# Nanobody mutants against a bacterial DUF4258 domain-containing protein

The target was a bacterial DUF4258 domain-containing protein.

Target sequence: MRRWIVQDRHGNEIYLTEERWQHIQRRHDELEGRLDDLLDTLRHGLRTQEALEPQKYRYRRAYKDLQYGFNHIVVVVIFRYDETGAPNNFAITAWGAYIHSKE

Starting nanobody (VHH), numbered sequentially along the chain: EVQLQASGGGLVQAGGSLRLSCAASGRISRIQLMAWFRQAPGKEREFVTAIPWSGDNTSYTDSVKGRFTISRDNAKNTVYLEMNSLKPEDTAVYYCATVLDGYYGSSGYDPPGFYWGQGTQVTVSS

Predicted structure:
Amino acid sequence: MRRWIVQDRHGNEIYLTEERWQHIQRRHDELEGRLDDLLDTLRHGLRTQEALEPQKYRYRRAYKDLQYGFNHIVVVVIFRYDETGAPNNFAITAWGAYIHSKE
Amino acid sequence: EVQLQASGGGLVQAGGSLRLSCAASGRISRIQLMAWFRQAPGKEREFVTAIPWSGDNTSYTDSVKGRFTISRDNAKNTVYLEMNSLKPEDTAVYYCATVLDGYYGSSGYDPPGFYWGQGTQVTVSS
């Protein structure tokens, strides 16, 4: 089973499976052909923890020329442990987002 | 939930104009942007235009640039599509759609793609 593995800015190893990538493309067609940008979002994106689900983090990063006028990619990663206690961090979904800056 | 009501379709001669409306109701605070899609018989639904709910970065598919204008009336929670210089190729069911921001609505769930309203028929005769 093909998977892509990256390291984020904090040294965490994160993987995306081919099954999740196909799901993302089917559900969020603005990300078709944007695997490299999705992985870049994991490598370099701003990470924020979900308040009500502390094992989940959002990674976001700005991009130009996304469909529909979107200007960011958001990736959700679950940080878990496998049955041996080793880290098991994986991307579950991603989508294009419009984030309006009021700077 | 957000609910979308599209209206304003009809029959028009080539070169004519129509104005479509899409009224949003319900949990509109979650709306990130509003969009119009269209689907001609036997074809896949295609993107037409989008406008952010708060901001000015509109987008258009190439085939409608210069002819269609999207606008927003925040007091009425309504988005409009002004369609000018209509061609028979513009004949389709037009769907209003929205994207909800999972960051603003609910954390931790996989947001759906577009939420769709009911369509309104536009028919352009030659």

All structures and binding effects described here were predicted by computation, and none was measured.

## The CDR loops

The first mutant combined A50Y in the nanobody's CDR2 with D110L and F114L in CDR3, and was a poorer predicted binder than the starting design. Neither could be placed reliably on the target, so contacts offered no explanation. The starting sequence remained the working design.

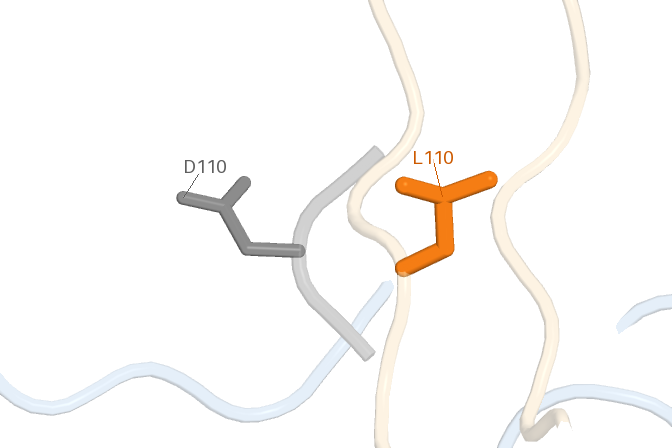
D110L with the old binder overlaid on the new pose, the old side chain gray and the new one orange; target residues, blue in these close-ups, are too distant to appear here. Dashes in these pictures mark polar contacts in a single prediction; the text counts only contacts that most of the models share.

Q32N, in CDR1, was predicted to improve binding. The nanobody now adopted a defined pose, in which its N32 lay against Y98 in a target loop and hydrogen-bonded to that residue's backbone. Asparagine carries the same amide as glutamine on a chain one carbon shorter, which may have suited a close approach to the backbone. This mutant became the working design.

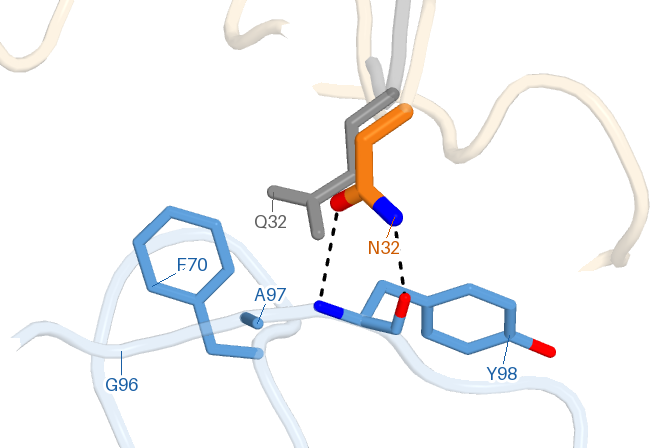
Q32N beside target F70, G96, A97 and Y98.

Combining the reversion N32Q with S54I in CDR2 and G102P in CDR3 gave a poorer predicted binder with an uncertain pose. Beforehand, nanobody N32 had bonded to target Y98, S54 had only brushed target Y98 and H100, and the backbone of G102 had bonded to target R58. Restoring glutamine was a plausible cause, given the previous result, but proline could also have distorted CDR3. The mutant was set aside.

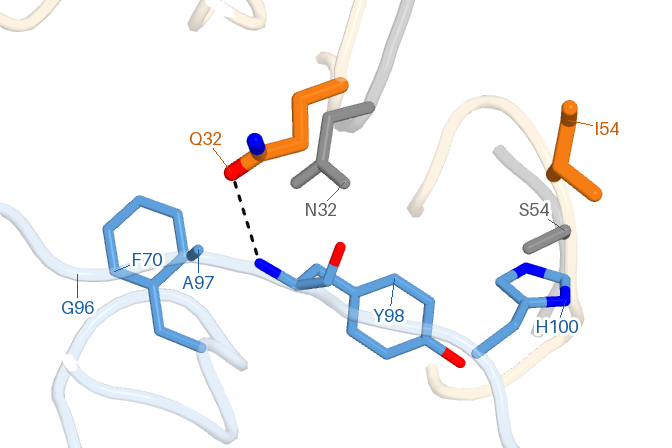
N32Q and S54I near target F70, Y98 and H100.

N32F and L33W in CDR1, together with P112Q in CDR3, were predicted to impair binding severely, and no reliable pose remained. Phenylalanine could not reproduce the side-chain hydrogen bond from N32 to target Y98, and tryptophan may have been too large where L33 rested on target F70. Nanobody P112 had made only slight contact with target R27, although it may have shaped the loop.

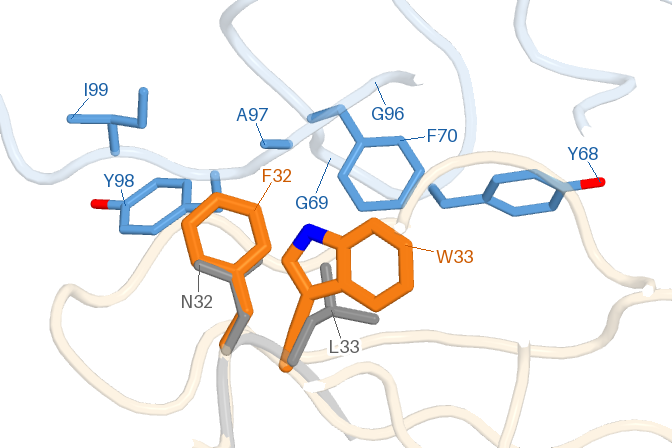
L33W and N32F overlaid on the earlier pose, near target Y68, F70 and Y98.

The mutant carrying N32L, N57S and D110T was a much poorer predicted binder and had no settled placement. Each mutation replaced a hydrogen-bonding residue. Nanobody N32 had bonded to the backbone of target Y98, while N57 in CDR2 had bonded to the backbone of target G69 and also touched Y98. In CDR3, D110 had bonded to target H23 and T93 and formed a salt bridge with R27, which uncharged threonine could not supply. These losses could not be weighed separately.

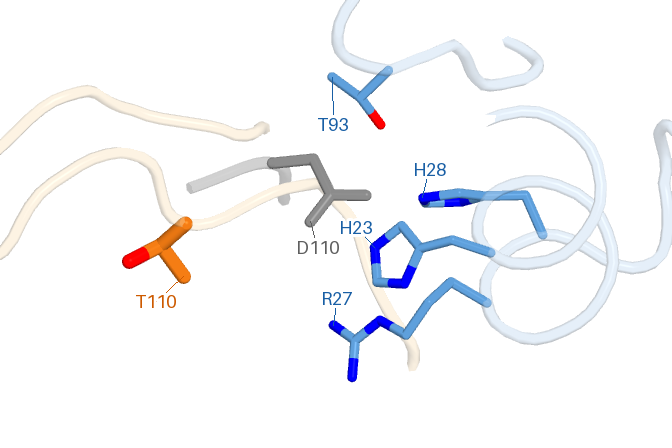
D110T among target H23, R27, H28 and T93.

## CDR3 and the target's helical and strand surfaces

S59W in CDR2, with Y103R and G113L in CDR3, was also predicted to impair binding greatly, leaving the pose unresolved. The original residues had been marginal contacts: S59 with target Y68 and G69, Y103 with target R58, and G113 with target H28. Bulk at the two small positions may have crowded the interface, and arginine could have been repelled by target R58. The working design still carried Q32N alone.

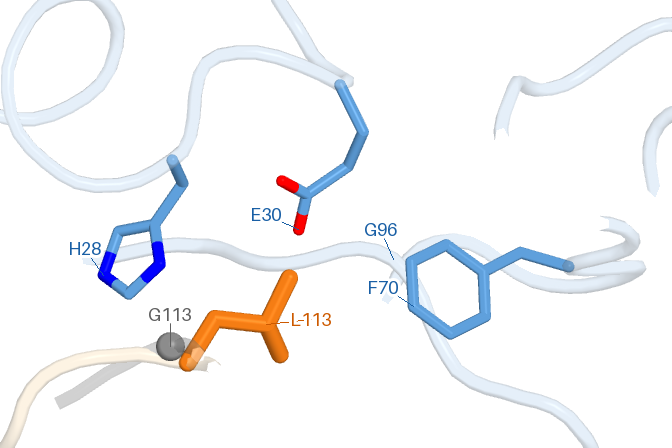
G113L near target H28, E30, F70 and G96.

A much poorer predicted binder, again without a dependable pose, resulted from L33G, Y104A and F114Y. Nanobody L33 had contacted target F70. Y104 had hydrogen-bonded to target E50 and lain against K56, V76 and W95, and F114 had rested on target Y68. Glycine and alanine removed much of this contact surface, while tyrosine added a hydroxyl to an aromatic contact. Any of these changes might have contributed.

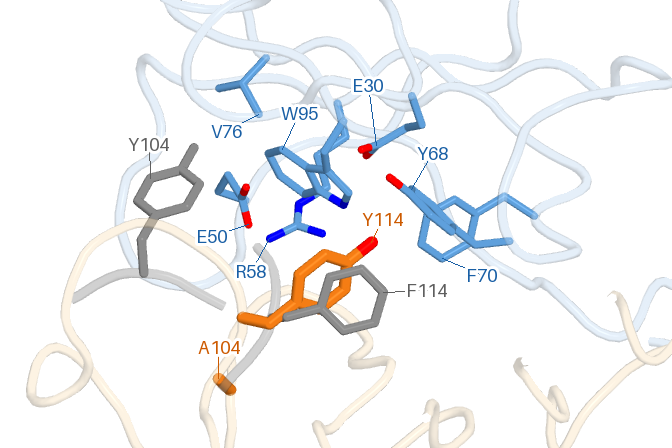
Y104A and F114Y overlaid on the earlier pose, with target E50, R58, Y68, F70 and W95.

P111R, in CDR3, left predicted binding essentially unchanged. The proline had sat against target W95, with its backbone bonded to target R27 and H28. Arginine retained contact with W95 and a bond to H28, leaned on H28, and added a salt bridge to target E30 and a bond to the backbone of G96. It no longer bonded to R27. The new interactions may have been offset by that loss and by greater flexibility, and the mutation was not retained.

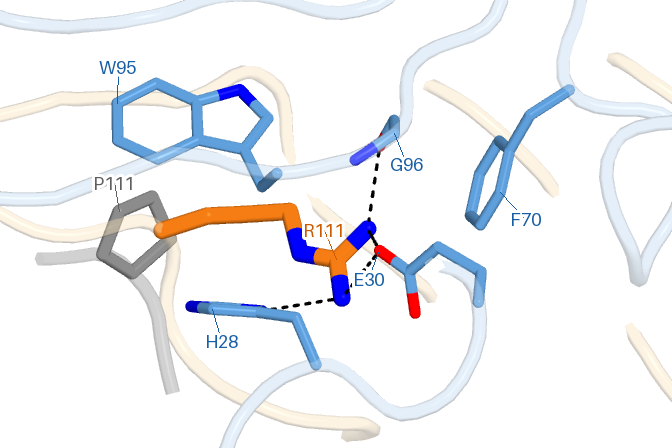
P111R among target H28, E30, W95 and G96.

S54I in CDR2, with G105D and D110E in CDR3, produced a better predicted binder. Where serine had only grazed the target, I54 lay against target H100 and made a backbone hydrogen bond to Y98. G105 had been at the fringe of target E53, whereas D105 formed a salt bridge with R27 in a target helix. E110 preserved the aspartate's interactions with target H23, R27 and T93, and its longer chain added a bond to H28 and contact with W95.

Elsewhere, nanobody Y104 gained a bond to target R58, Y109 met target K56, and F114 reached target F70, while P111 lost its backbone bond to target H28. Added acidic character plausibly suited this arginine- and histidine-rich patch, although no mutation could be credited alone. All three entered the working design.

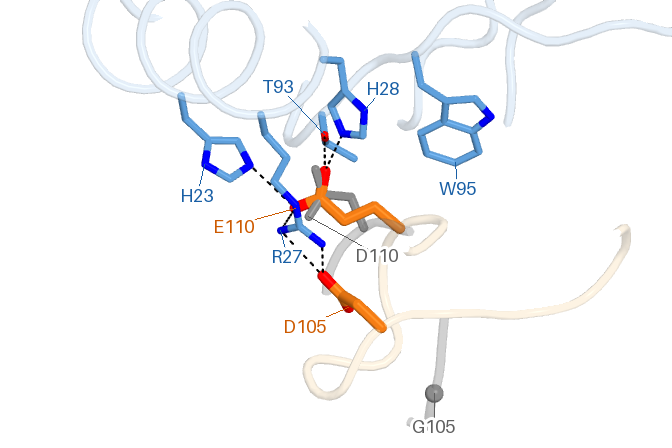
D110E and G105D with target H23, R27, H28, T93 and W95.

Y104D was predicted to impair binding. The tyrosine had hydrogen-bonded to R58 on a target strand, but aspartate made no persistent contact, and the neighboring D105 lost its salt bridge to target R27. Aspartate was probably too short to replace tyrosine, despite having a charge complementary to arginine. Y104 was kept.

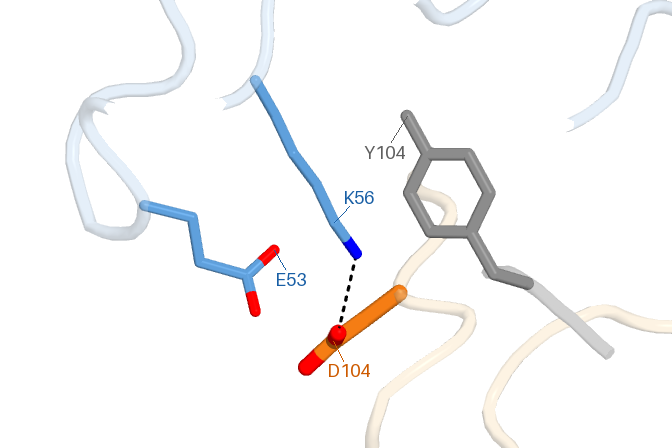
Y104D near target E53 and K56, with the old binder overlaid on the new pose.

## CDR2 and the center of CDR3

L33V, I54L and G55L together made a much poorer predicted binder whose position on the target was undetermined. Valine shortened the CDR1 side chain that had met target F70, and leucine altered the branching at position 54, beside target Y98 and H100. Nanobody G55 had scarcely contacted those same two residues, but its flexibility may have mattered to the CDR2 turn.

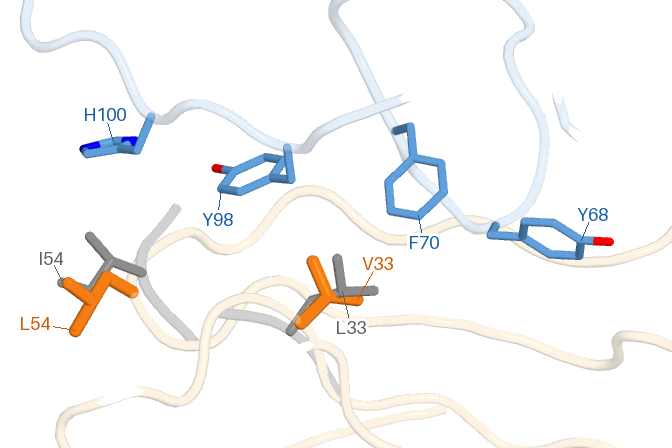
L33V and I54L overlaid on the earlier pose, beside target Y68, F70, Y98 and H100.

The CDR3 mutations Y104P, Y109F and E110S were predicted to impair binding markedly, and the nanobody shifted on the target. P104 only skimmed target E50 and R58, without the tyrosine's hydrogen bond. F109 contacted target R20 and I92 instead of K56. S110 retained just a faint contact with target R27, giving up the glutamate's salt bridge and its bonds to H23, H28 and T93. Nanobody P112 gained contact with target W95, but the I54 bond to target Y98 and the D105 salt bridge disappeared. Losing the acid at position 110 was a likely, though not isolated, contributor.

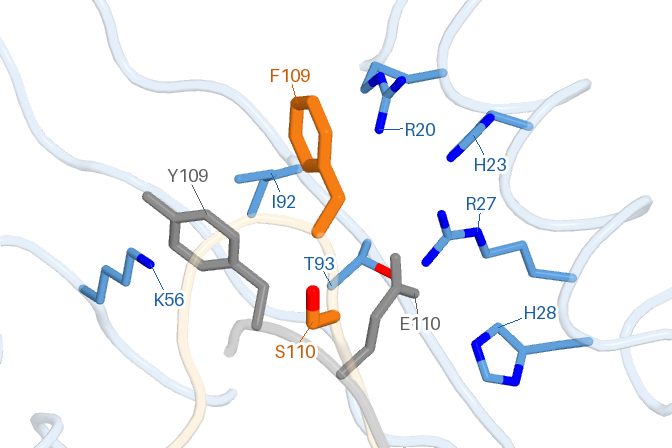
E110S and Y109F near target R20, H23, R27, K56, I92 and T93.

With G55V, Y104H and D105N, the nanobody was a far poorer predicted binder and could not be positioned with confidence. Histidine shortened the side chain that had bonded to target R58, and asparagine removed the charge paired with target R27. Valine may also have constrained CDR2 where glycine had passed lightly by target Y98 and H100. None of these mutations was kept.

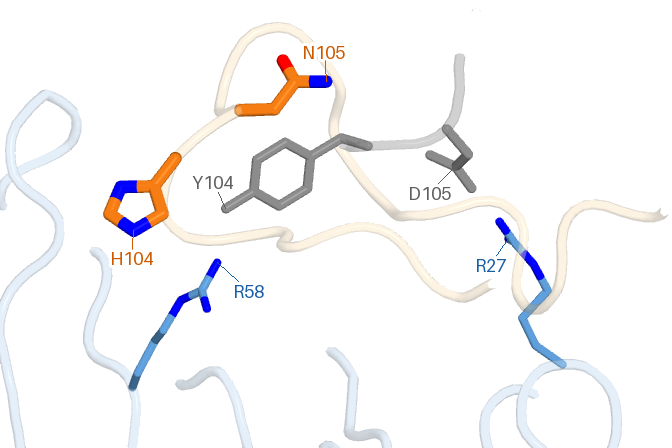
Y104H and D105N overlaid on the earlier pose, with target R27 and R58.

G108D, in CDR3, gave a poorer predicted binder. Like the glycine, the aspartate made only glancing contact with target K56, and no salt bridge formed. Meanwhile, nanobody Y104 lost its bond to target R58 and D105 its pairing with target R27. This suggested that glycine permitted a loop shape that positioned those residues, and it stayed in the working design.

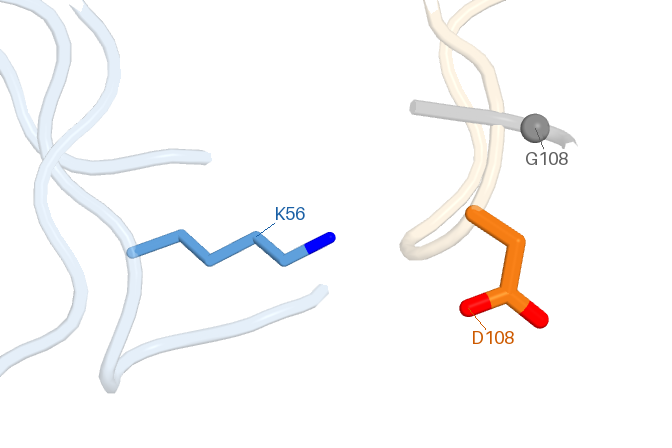
G108D beside target K56.

## The aromatic patch and adjoining strands

L33F, S59Y and D105E were jointly predicted to impair binding substantially, and no credible pose emerged. Aromatic rings replaced L33, which had lain against target F70, and S59, at the edge of target Y68 and G69. Glutamate preserved the charge of D105 but lengthened its reach toward target R27. Crowding was possible at any of these sites, and the mutant was not carried forward.

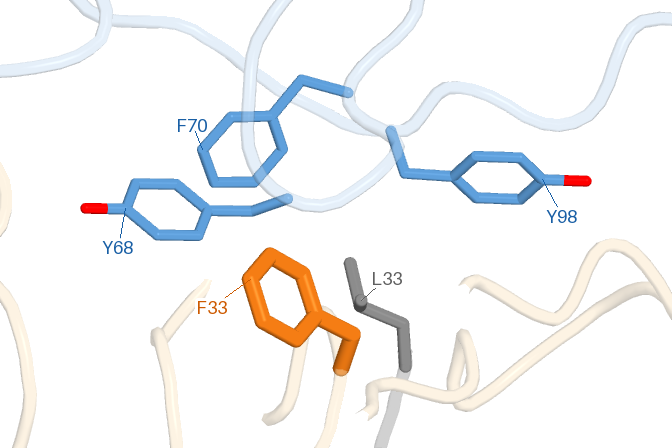
L33F near target Y68, F70 and Y98.

F114L alone yielded a much poorer predicted binder with no well-defined pose. The CDR3 phenylalanine had nestled against both Y68 and F70 in a target loop. Because leucine is also hydrophobic, the result implied that this site favored the size and flat face of an aromatic ring. F114 was retained.

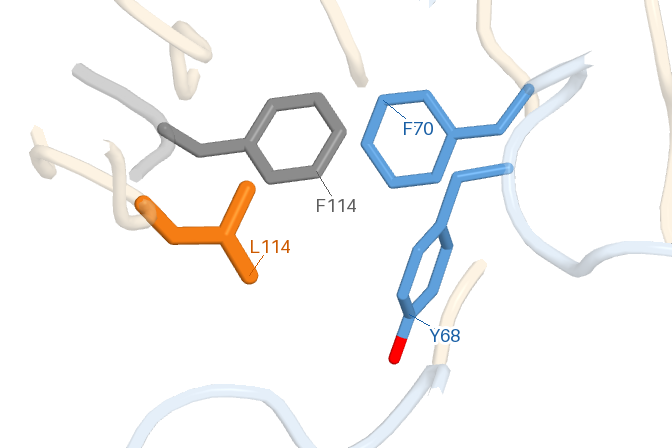
F114L beside target Y68 and F70.

N57Q in CDR2, with Y103W and Y109Q in CDR3, was predicted to improve binding. In the working design, N57 by now only grazed target G69 and Y98. The longer Q57 hydrogen-bonded to N71 on a target strand and lay against both N71 and Y98. Neither tyrosine nor tryptophan at position 103 made a lasting contact. Q109 exchanged the tyrosine's firm contact with target K56 for light ones with K56, I92, T93 and W95, and E110 settled against target H28. Q57 offered the clearest explanation, but its effect was not isolated. All three mutations were kept.

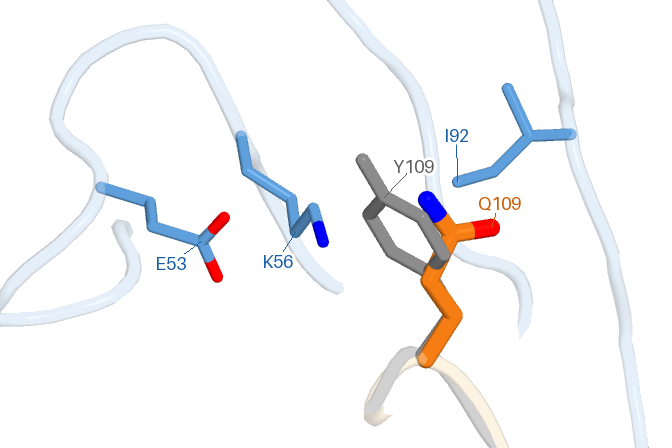
Y109Q near target E53, K56 and I92.

## The resulting complex

This last mutant was the best overall, and a far better predicted binder than the starting nanobody. It carried Q32N, S54I, N57Q, Y103W, G105D, Y109Q and D110E, and its interface was modelled with confidence.

Final sequence: EVQLQASGGGLVQAGGSLRLSCAASGRISRINLMAWFRQAPGKEREFVTAIPWIGDQTSYTDSVKGRFTISRDNAKNTVYLEMNSLKPEDTAVYYCATVLDGWYDSSGQEPPGFYWGQGTQVTVSS

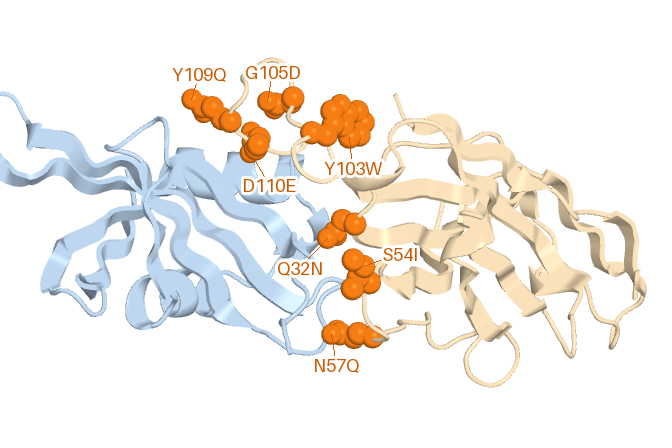
The whole final complex, with the target pale blue, the binder pale orange and side chains that differ from the start shown as orange spheres.

## What the target wants from a binder

The predictions favored hydrophobic cover for the target's aromatic loop residues. Nanobody F114 and the framework residues F37 and F47 met target Y68, while L33, V99 and F114 met target F70. Around target Y98, they favored a short amide at nanobody position 32 for the backbone hydrogen bond, supported by L33 and P52. The best design also used I54 against target H100 and the longer amide of Q57 to reach target N71.

At the helical patch, the predictions favored well-placed acids. Nanobody D105 paired with target R27, and E110 bonded to target H23, H28 and T93 while resting on W95, although its own salt bridge to R27 was absent from the final model. The backbones of nanobody P111 and P112 also engaged target R27, and the long, hydroxyl-bearing Y104 reached target R58.

The clearest changes to avoid, on these predictions, were leucine in place of F114 and aspartate in place of Y104 or G108, so a nearby basic residue was not reason enough to add an acid. Resizing L33, enlarging G55 or S59, and removing the acid at position 110 were also disfavored, but only in combined mutants, which left their individual effects uncertain.